Q: The target is a sulfotransferase from Alphaproteobacteria: MSTQTLIYCVGAAKAGTSWLFDYLYNHPETYFPTVKELNYWNSVAMGAGEFYRGELARRKGEIAARHAVTRDEDIHAYQLQSMADIEEWLVTFDGKTRDDKAYLGFIGAGLRDAKLVGDFSPGYALLGPEWFAEMAKSHENVKFLYLLREPVDRLWSHFRMNAGGDEAAATSMVDGYLSGGEENVARRSNYRRTVKRLMQAVPRDRLHVELYERLFTEEALEKMCDFLGIEMIPADFGKRVHGSPEAGLDPARRARLQSALKPQYNFIERYMGAVPVEWQERMVAA

The starting minibinder is: GSSPDDGNGNLSDEEWEEYKNSEDDSPDDDADMKRDIAFFEMVNSGSEEGIEAAEKARKYMDEITEIDKGDPEFDTEDRLIQAVHLVLAE

Backbone model:
């Protein structure tokens, strides 16, 4: 009888976590509520619980609006489940009181028929190692997952999202960062920091780091499912083509961003023995 | 030692322990977390400043959500912290 695994996917934002969550949510050996980005540990660590509850309440309202005009029976049923799951979470977590048992119960810890349960909250990448250590103790068999995307591509995708696809606005955000601005968006490309802090909190066999650019292959999914203790099932790699368009970032700005993010390329070269070819193909000469 | 492509990089066990135990040369790594905590402490205090900051953050969250409606990835990552950043940049 294998022990249930609890997975924390801690990021990175804009690096494939939503695709992977969908794959695992639909896996027959897993249980996940429909709600991604619970941010329970951020809520506890920062005192941010009422704001994270508010974000989920807003998402419920958005789902309700789409549900009112949705005709597809499967999507309609999923939307009903999502609203119900959010409401259950909002009843479970008042935003002020740490209650790890209630949180773990909501995500399915202890369910006998689920080999894998977990929480996908990319905001966890910024947590300190003391909180990763708390998370590692939350269940008998905790594992961590961290997805890495070419650092400039991740940053650009994130700025484009915040700019609503307005390339001029996204470019202005890049220029602000390059002018010495500290940016929440840019710190989520600090892979060196997050991987080190995960290493400090858990043994090597409890951490899986994968490249976004390799994720959409049977080989990467087989390794991940072996790590998670579940059987690999077929994936719809065509669905990943809904990723953000990368058009609009000129080579000169890319080169400057590569320079600003140099520590992340140094990290990956050390960590993997070379800068991955998939990243080299995206990079420009200075 | 580690094996290639196992999801834990290409570090030997010795290199892994060395990296794990190395000094963090970025003393500002904690500054992001401390800044976010200070923002939420101010908001949670109920002060006039905290009430105003919370209202600004909620307004930015609404704006980010409106802009993000067409994104085919159902990904609300970072909206709260992005809103906090926008308030603090004022």
């Amino acid at each position: 009888m294998s022990t249930q695994t609890l997975i924390y996917c801690v990021g990175a934002a804009k690096a494939g976590t939503s695709w992977l969550f969908d794959y695992l949510y639909n896996h027959p050996e897993t249980y996940f509520p429909t709600v991604k980005e619970l941010n329970y540990w951020n809520s506890v660590a920062m005192g941010a619980g009422e704001f994270y509850r508010g974000e989920l309440a807003r998402r419920k309202g958005e789902i309700a609006a789409r549900h009112a005009v949705t005709r597809d029976e499967d999507i309609h049923a999923y939307q009903l489940q999502s609203m119900a799951d959010i409401e259950e979470w909002l009843v479970t977590f008042d935003g002020k009181t740490r209650d790890d048992k209630a949180y773990l119960g909501f995500i399915g810890a202890g369910l006998r028929d689920a080999k894998l349960v977990g929480d996908f909250s990319p905001g966890y990448a910024l947590l300190g190692p003391e909180w990763f250590a708390e998370m590692a103790k939350s269940h008998e068999n905790v594992k961590f997952l961290y997805l890495l995307r070419e650092p400039v591509d991740r940053l650009w995708s994130h700025f484009r999202m915040n700019a609503g696809g307005d390339e001029a606005a996204a470019t202005s955000m890049v220029d602000g960062y390059l002018s010495g601005g500290e940016e929440n968006v840019a710190r989520r490309s600090n892979y060196r920091r997050t991987v080190k802090r995960l290493m400090q909190a858990v043994p090597r066999d409890r951490l899986h780091v994968e490249l976004y650019e390799r994720l959409f292959t049977e080989e990467a999914l087989e390794k991940m499912c072996d790590f998670l203790g579940i059987e690999m099932i077929p994936a719809d790699f065509g669905k990943r083509v809904h990723g953000s368009p990368e058009a609009g970032l000129d080579p000169a700005r890319r080169a400057r961003l590569q320079s600003a993010l140099k520590p992340q390329y140094n990290f990956i070269e050390r960590y993997m023995g070379a800068v991955p070819v998939e990243w080299q193909e995206r990079m420009v000469a200075a | 030692g580690s094996s290639p492509d196992d999801g834990n990089g290409n570090l030997s066990d010795e290199e892994w322990e060395e990296y794990k135990n190395s000094e963090d040369d970025s003393p500002d790594d904690d500054a992001d977390m401390k800044r976010d905590i200070a923002f939420f402490e101010m908001v949670n205090s109920g002060s006039e400043e905290g009430i105003e900051a919370a209202e600004k953050a909620r307004k930015y969250m609404d704006e980010i959500t409106e802009i993000d409606k067409g994104d085919p990835e159902f990904d609300t990552e970072d909206r709260l912290i992005q809103a906090v950043h926008l308030v603090l940049a004022e």

A: All structures here are modelled, so every contact and effect on binding is a prediction rather than a measurement.

Q: The first candidate is H85→Q, in the binder's fourth helix, where histidine rests against the target's N184. What happens?

A: Predicted affinity stays about level. Glutamine only grazes N184, which suggests that the histidine's closer packing adds little. The starting sequence remains the working design.

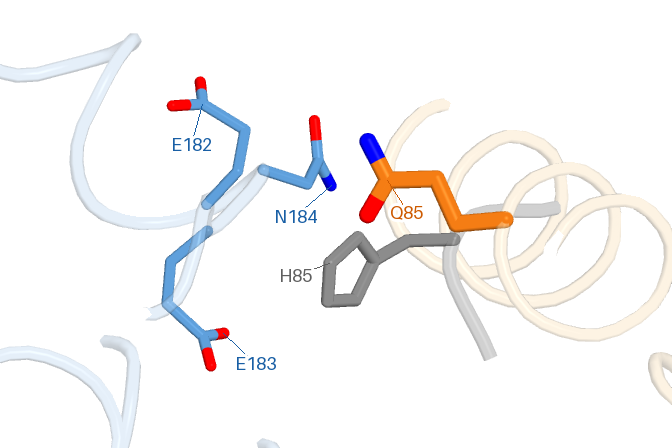
H85→Q near target E182, E183 and N184, with the old side chain gray, the new one orange and target residues blue. Only one of the repeated predictions is pictured each time, with dashes for its possible hydrogen bonds; the text goes by what most predictions agree on, which may be fewer bonds.

Q: In the binder's second helix, F40 lies against target M46, G47, A48 and F51. What does F40→V do?

A: Computed binding goes down sharply, and F40 stays. The candidate cannot be placed reliably on the target, so its contacts are unknown. Valine is probably too short to cover the nonpolar patch that the ring spans, and it also suits a helix less well.

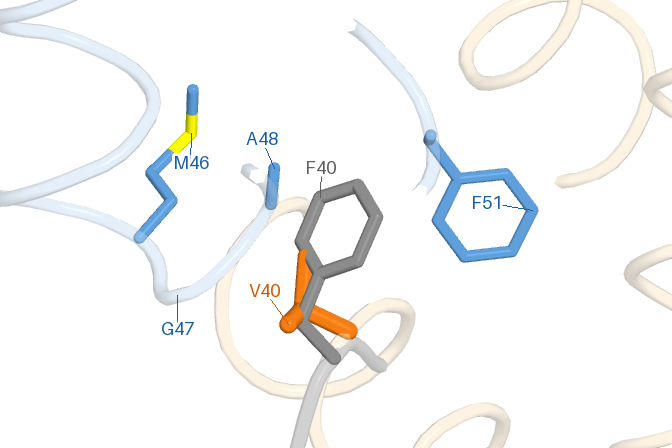
F40→V with target M46, G47, A48 and F51.

Q: How about D5→N, in the binder's opening loop, where aspartate forms a salt bridge with target R214?

A: The calculation has no real preference, so D5 is retained. Asparagine loses the bridge and just brushes target R204, while binder D30 gains a salt bridge to target R193. The original charge pair appears dispensable.

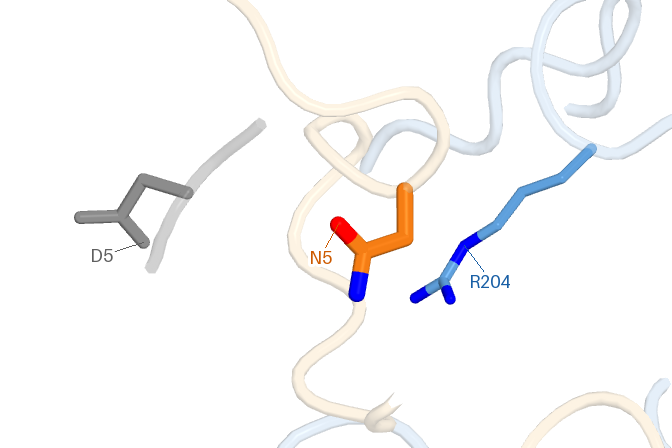
D5→N near target R204, with the old binder overlaid on the new pose.

Q: Binder D32, in the second helix, packs against target R187 and pairs with its charge, while sitting near the negative target E182. What comes of D32→L?

A: Predicted affinity increases, and L32 enters the working design. Leucine lies against target E183 and R187, and nearby binder S26 gains a hydrogen bond to target N190. Relief from charge repulsion, along with packing on the carbon stems of those long side chains, plausibly outweighs the lost salt bridge.

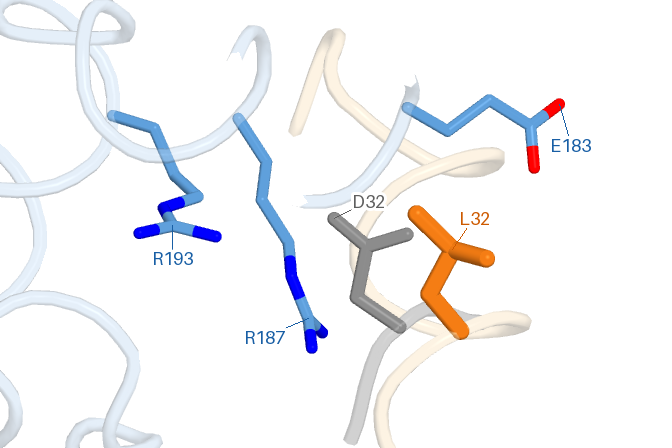
D32→L with target E183, R187 and R193.

Q: With L32 in place, binder F74, in the loop before the fourth helix, touches target M161. How does F74→S fare?

A: This swap is expected to help, and it is carried forward. Serine makes only glancing contact with target E37, while its binder neighbor E73 gains a hydrogen bond to target S18. A small polar residue may let the loop settle more comfortably, though serine's own contacts do not explain the gain.

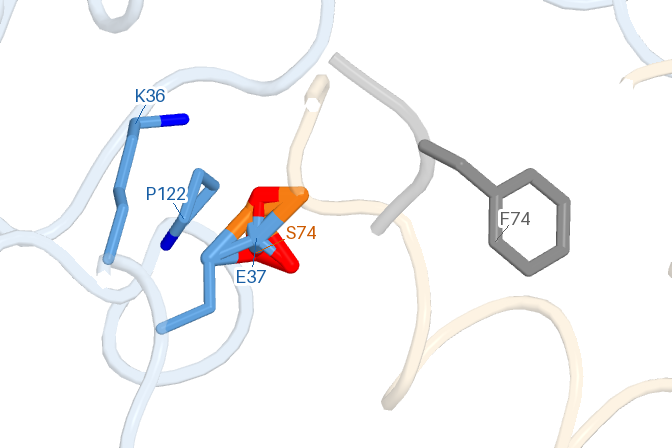
F74→S near target K36, E37 and P122, with the old binder superimposed on the new pose.

Q: In the same binder loop, P72 has no consistent contact with the target. What about P72→G?

A: It is disfavored by the calculation, so proline stays. Glycine finds no lasting partner either, and the hydrogen bond from binder E73 to target S18 disappears. Proline restricts the backbone whereas glycine frees it, so a looser loop is a possible cause.

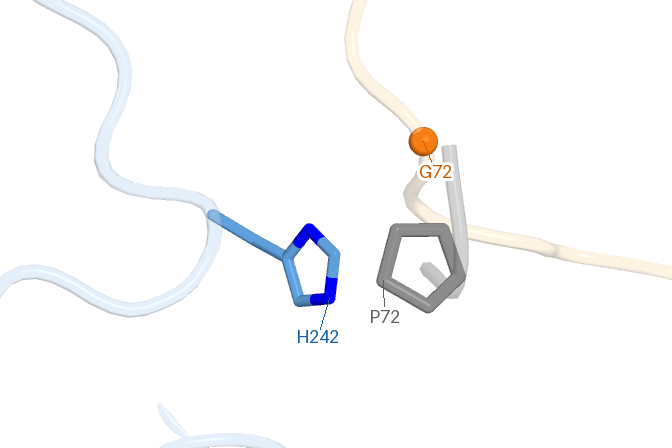
P72→G and target H242, with the old binder overlaid on the new pose.

Q: Binder E77, in the fourth helix, sits against target Y52 and G123 and forms a salt bridge with target R188. What follows from E77→M?

A: Predicted affinity decreases, and the working design keeps E77. Methionine packs against target N42, M46 and Y52 but gives up the link to R188. The new packing apparently cannot make up for depriving that arginine of a polar partner.

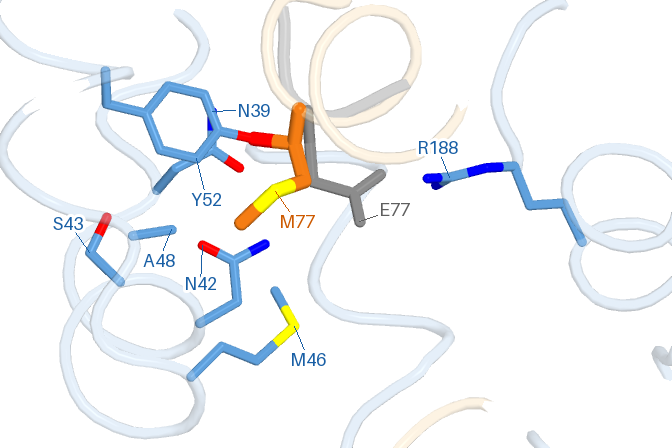
E77→M among target N42, M46, Y52 and R188.

Q: In the working design, D68 of the third helix has no regular partner on the target. What is the effect of D68→Q?

A: Computed binding goes up, so Q68 joins L32 and S74. Glutamine rests on target M161 and hydrogen bonds to target N162, probably because its longer, neutral side chain reaches where aspartate does not. Binder P72 and T76 also gain hydrogen bonds, to target S18 and E37 respectively.

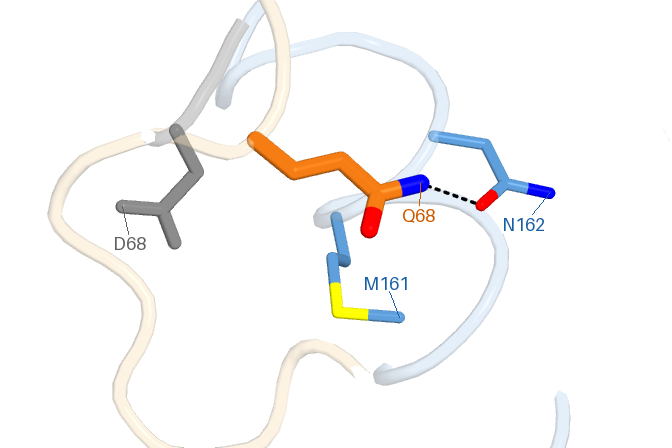
D68→Q beside target M161 and N162.

Q: And E15→Q, in the binder's first helix, where glutamate only skims target R270?

A: Predicted affinity hardly moves, and the swap is set aside. Glutamine has no persistent target contact, consistent with a position on the fringe of the interface. A salt bridge from binder D5 to target R214 appears without evident benefit.

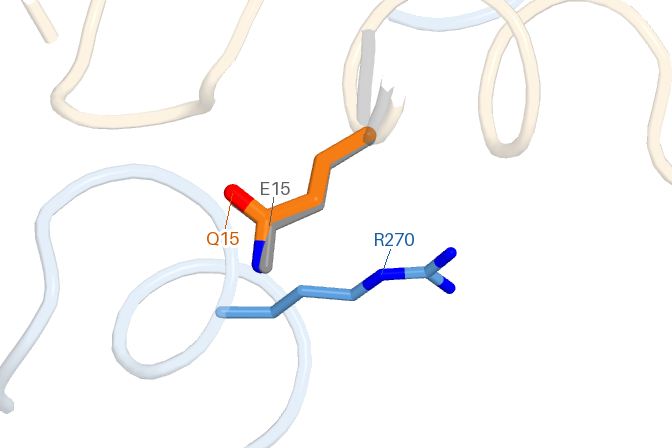
E15→Q near target R270.

Q: Back at binder E77, with its packing on target Y52 and G123 and its bridge to R188, what does E77→S do?

A: It is expected neither to help nor to hurt, so E77 remains. Serine hydrogen bonds to target Y52 and R188, and binder D75 picks up a salt bridge to that arginine. Set beside the methionine result, this suggests that R188 needs polar partners, though the charge need not come from position 77.

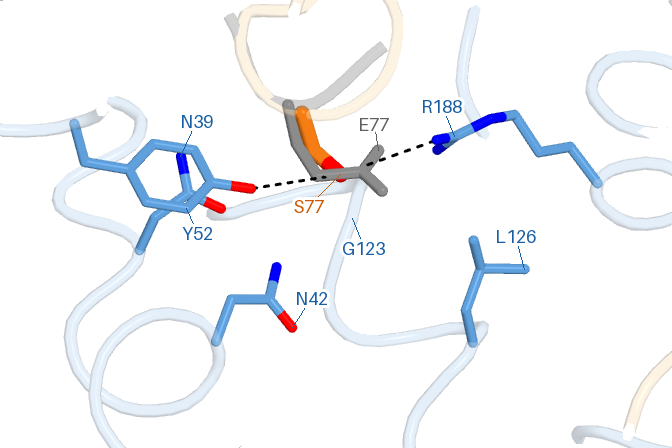
E77→S among target Y52, G123, L126 and R188.

Q: The binder's loop residue D75 leans on target P122, close to the like charge of target E37. How does D75→A turn out?

A: Computed binding is essentially unchanged, as is the working design. Alanine removes the repulsion and scarcely reaches E37, but the P122 packing goes, along with a hydrogen bond from binder T76 to E37. Gains and losses may cancel.

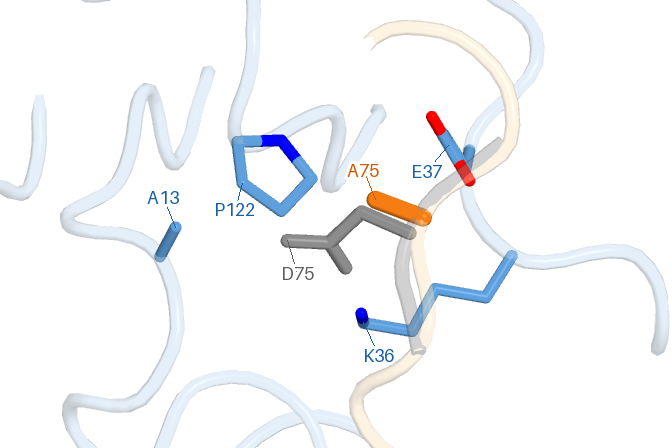
D75→A with target A13, K36, E37 and P122.

Q: The binder's own R58, in its third helix, lies against target F51. What about R58→L?

A: The calculation rates the two about equally, and arginine is kept. Leucine packs against the same ring, so this contact seems to rely on the side chain's hydrocarbon portion more than on its charge.

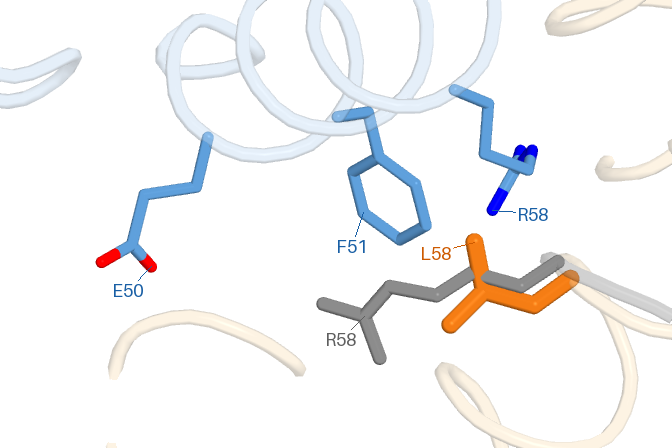
Binder R58→L with the target's E50, F51 and R58.

Q: N8, in the binder's opening loop, rests against target R204. What does N8→T bring?

A: There is little change in predicted affinity, so N8 stays. Threonine lightly touches target R204, L207 and Y271, perhaps trading one firmer contact for several faint ones.

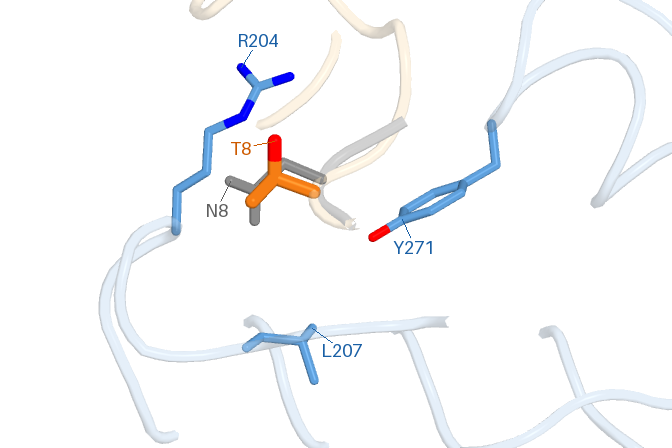
N8→T near target R204, L207 and Y271.

Q: Returning to binder D75, against target P122 and near target E37, what happens with D75→M?

A: Computed binding holds roughly steady, and aspartate remains. Methionine packs against target A13 and P122, but hydrogen bonds from binder P72 to target S18 and from binder T76 to target E37 are lost. With alanine also tolerated, this position seems fairly indifferent to size and charge.

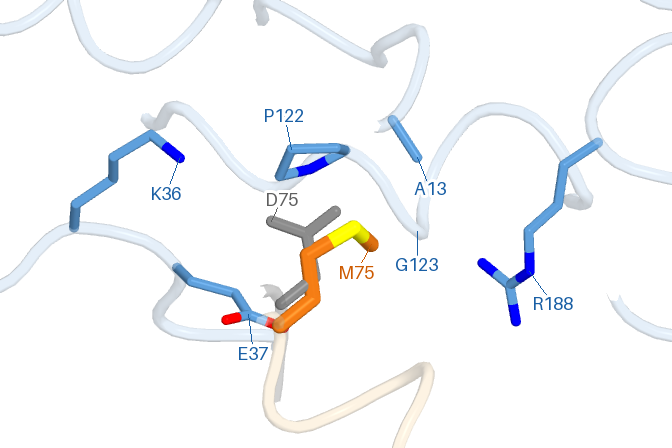
D75→M among target A13, E37, P122 and G123.

Q: Binder L11, just before the first helix, touches target R270 and Y271, and its backbone hydrogen bonds to target R204. How does L11→F compare?

A: Predicted affinity is much the same, and the swap is not adopted. Phenylalanine keeps those contacts and adds target M199, but binder W16 loses its packing on Y271 and binder N8 its packing on R204. The larger ring may gain contact at its neighbors' expense.

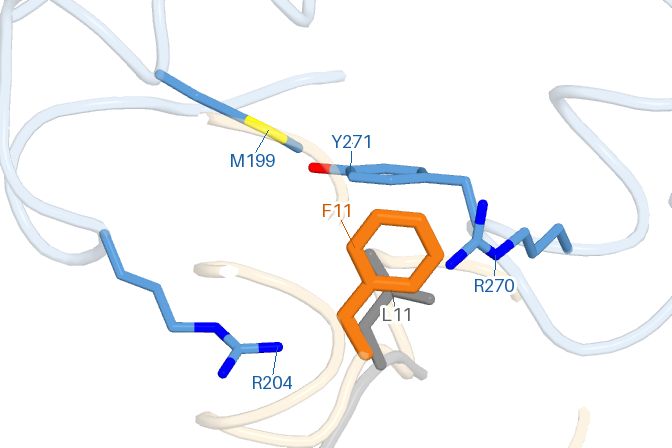
L11→F with target M199, R204, R270 and Y271.

Q: Which candidate ranks highest overall?

A: The one combining D32→L, F74→S and D68→Q, which is strongly favored by the calculation over the start and has a confidently modelled interface.

Its sequence is: GSSPDDGNGNLSDEEWEEYKNSEDDSPDDDALMKRDIAFFEMVNSGSEEGIEAAEKARKYMDEITEIQKGDPESDTEDRLIQAVHLVLAE

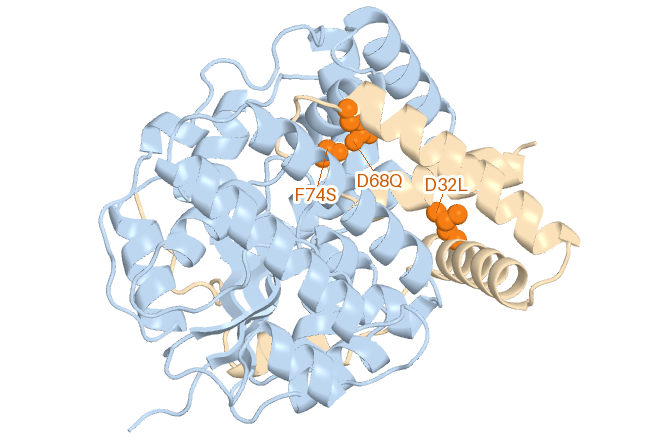
The final complex, with the target pale blue, the binder pale orange and the side chains that differ from the start as orange spheres.

Q: What does this target want from a binder?

A: The predictions favor a large hydrophobic side chain, here phenylalanine, at binder position 40, covering the target patch from M46 to F51. They favor leucine over aspartate at 32, against target E183 and R187, and glutamine at 68, reaching target M161 and N162. Binder position 77 calls for a polar partner for target R188, with glutamate and serine both serving. In the preceding loop, proline is preferred at 72 and a small serine at 74.

The modelled interface also rests on binder W16 and Y19 around target M199, binder L80 against target F51 and Y52, and binder acids D24, D25, D29 and D30 facing target R192, R193 and R197, although no swap tests these. Binder positions 5, 8, 11, 15, 58, 75 and 85 accept the alternatives tried with little computed effect.

The changes expected to hurt are shrinking F40 to valine, above all, followed by loosening the loop with glycine at 72 or putting a nonpolar methionine at 77.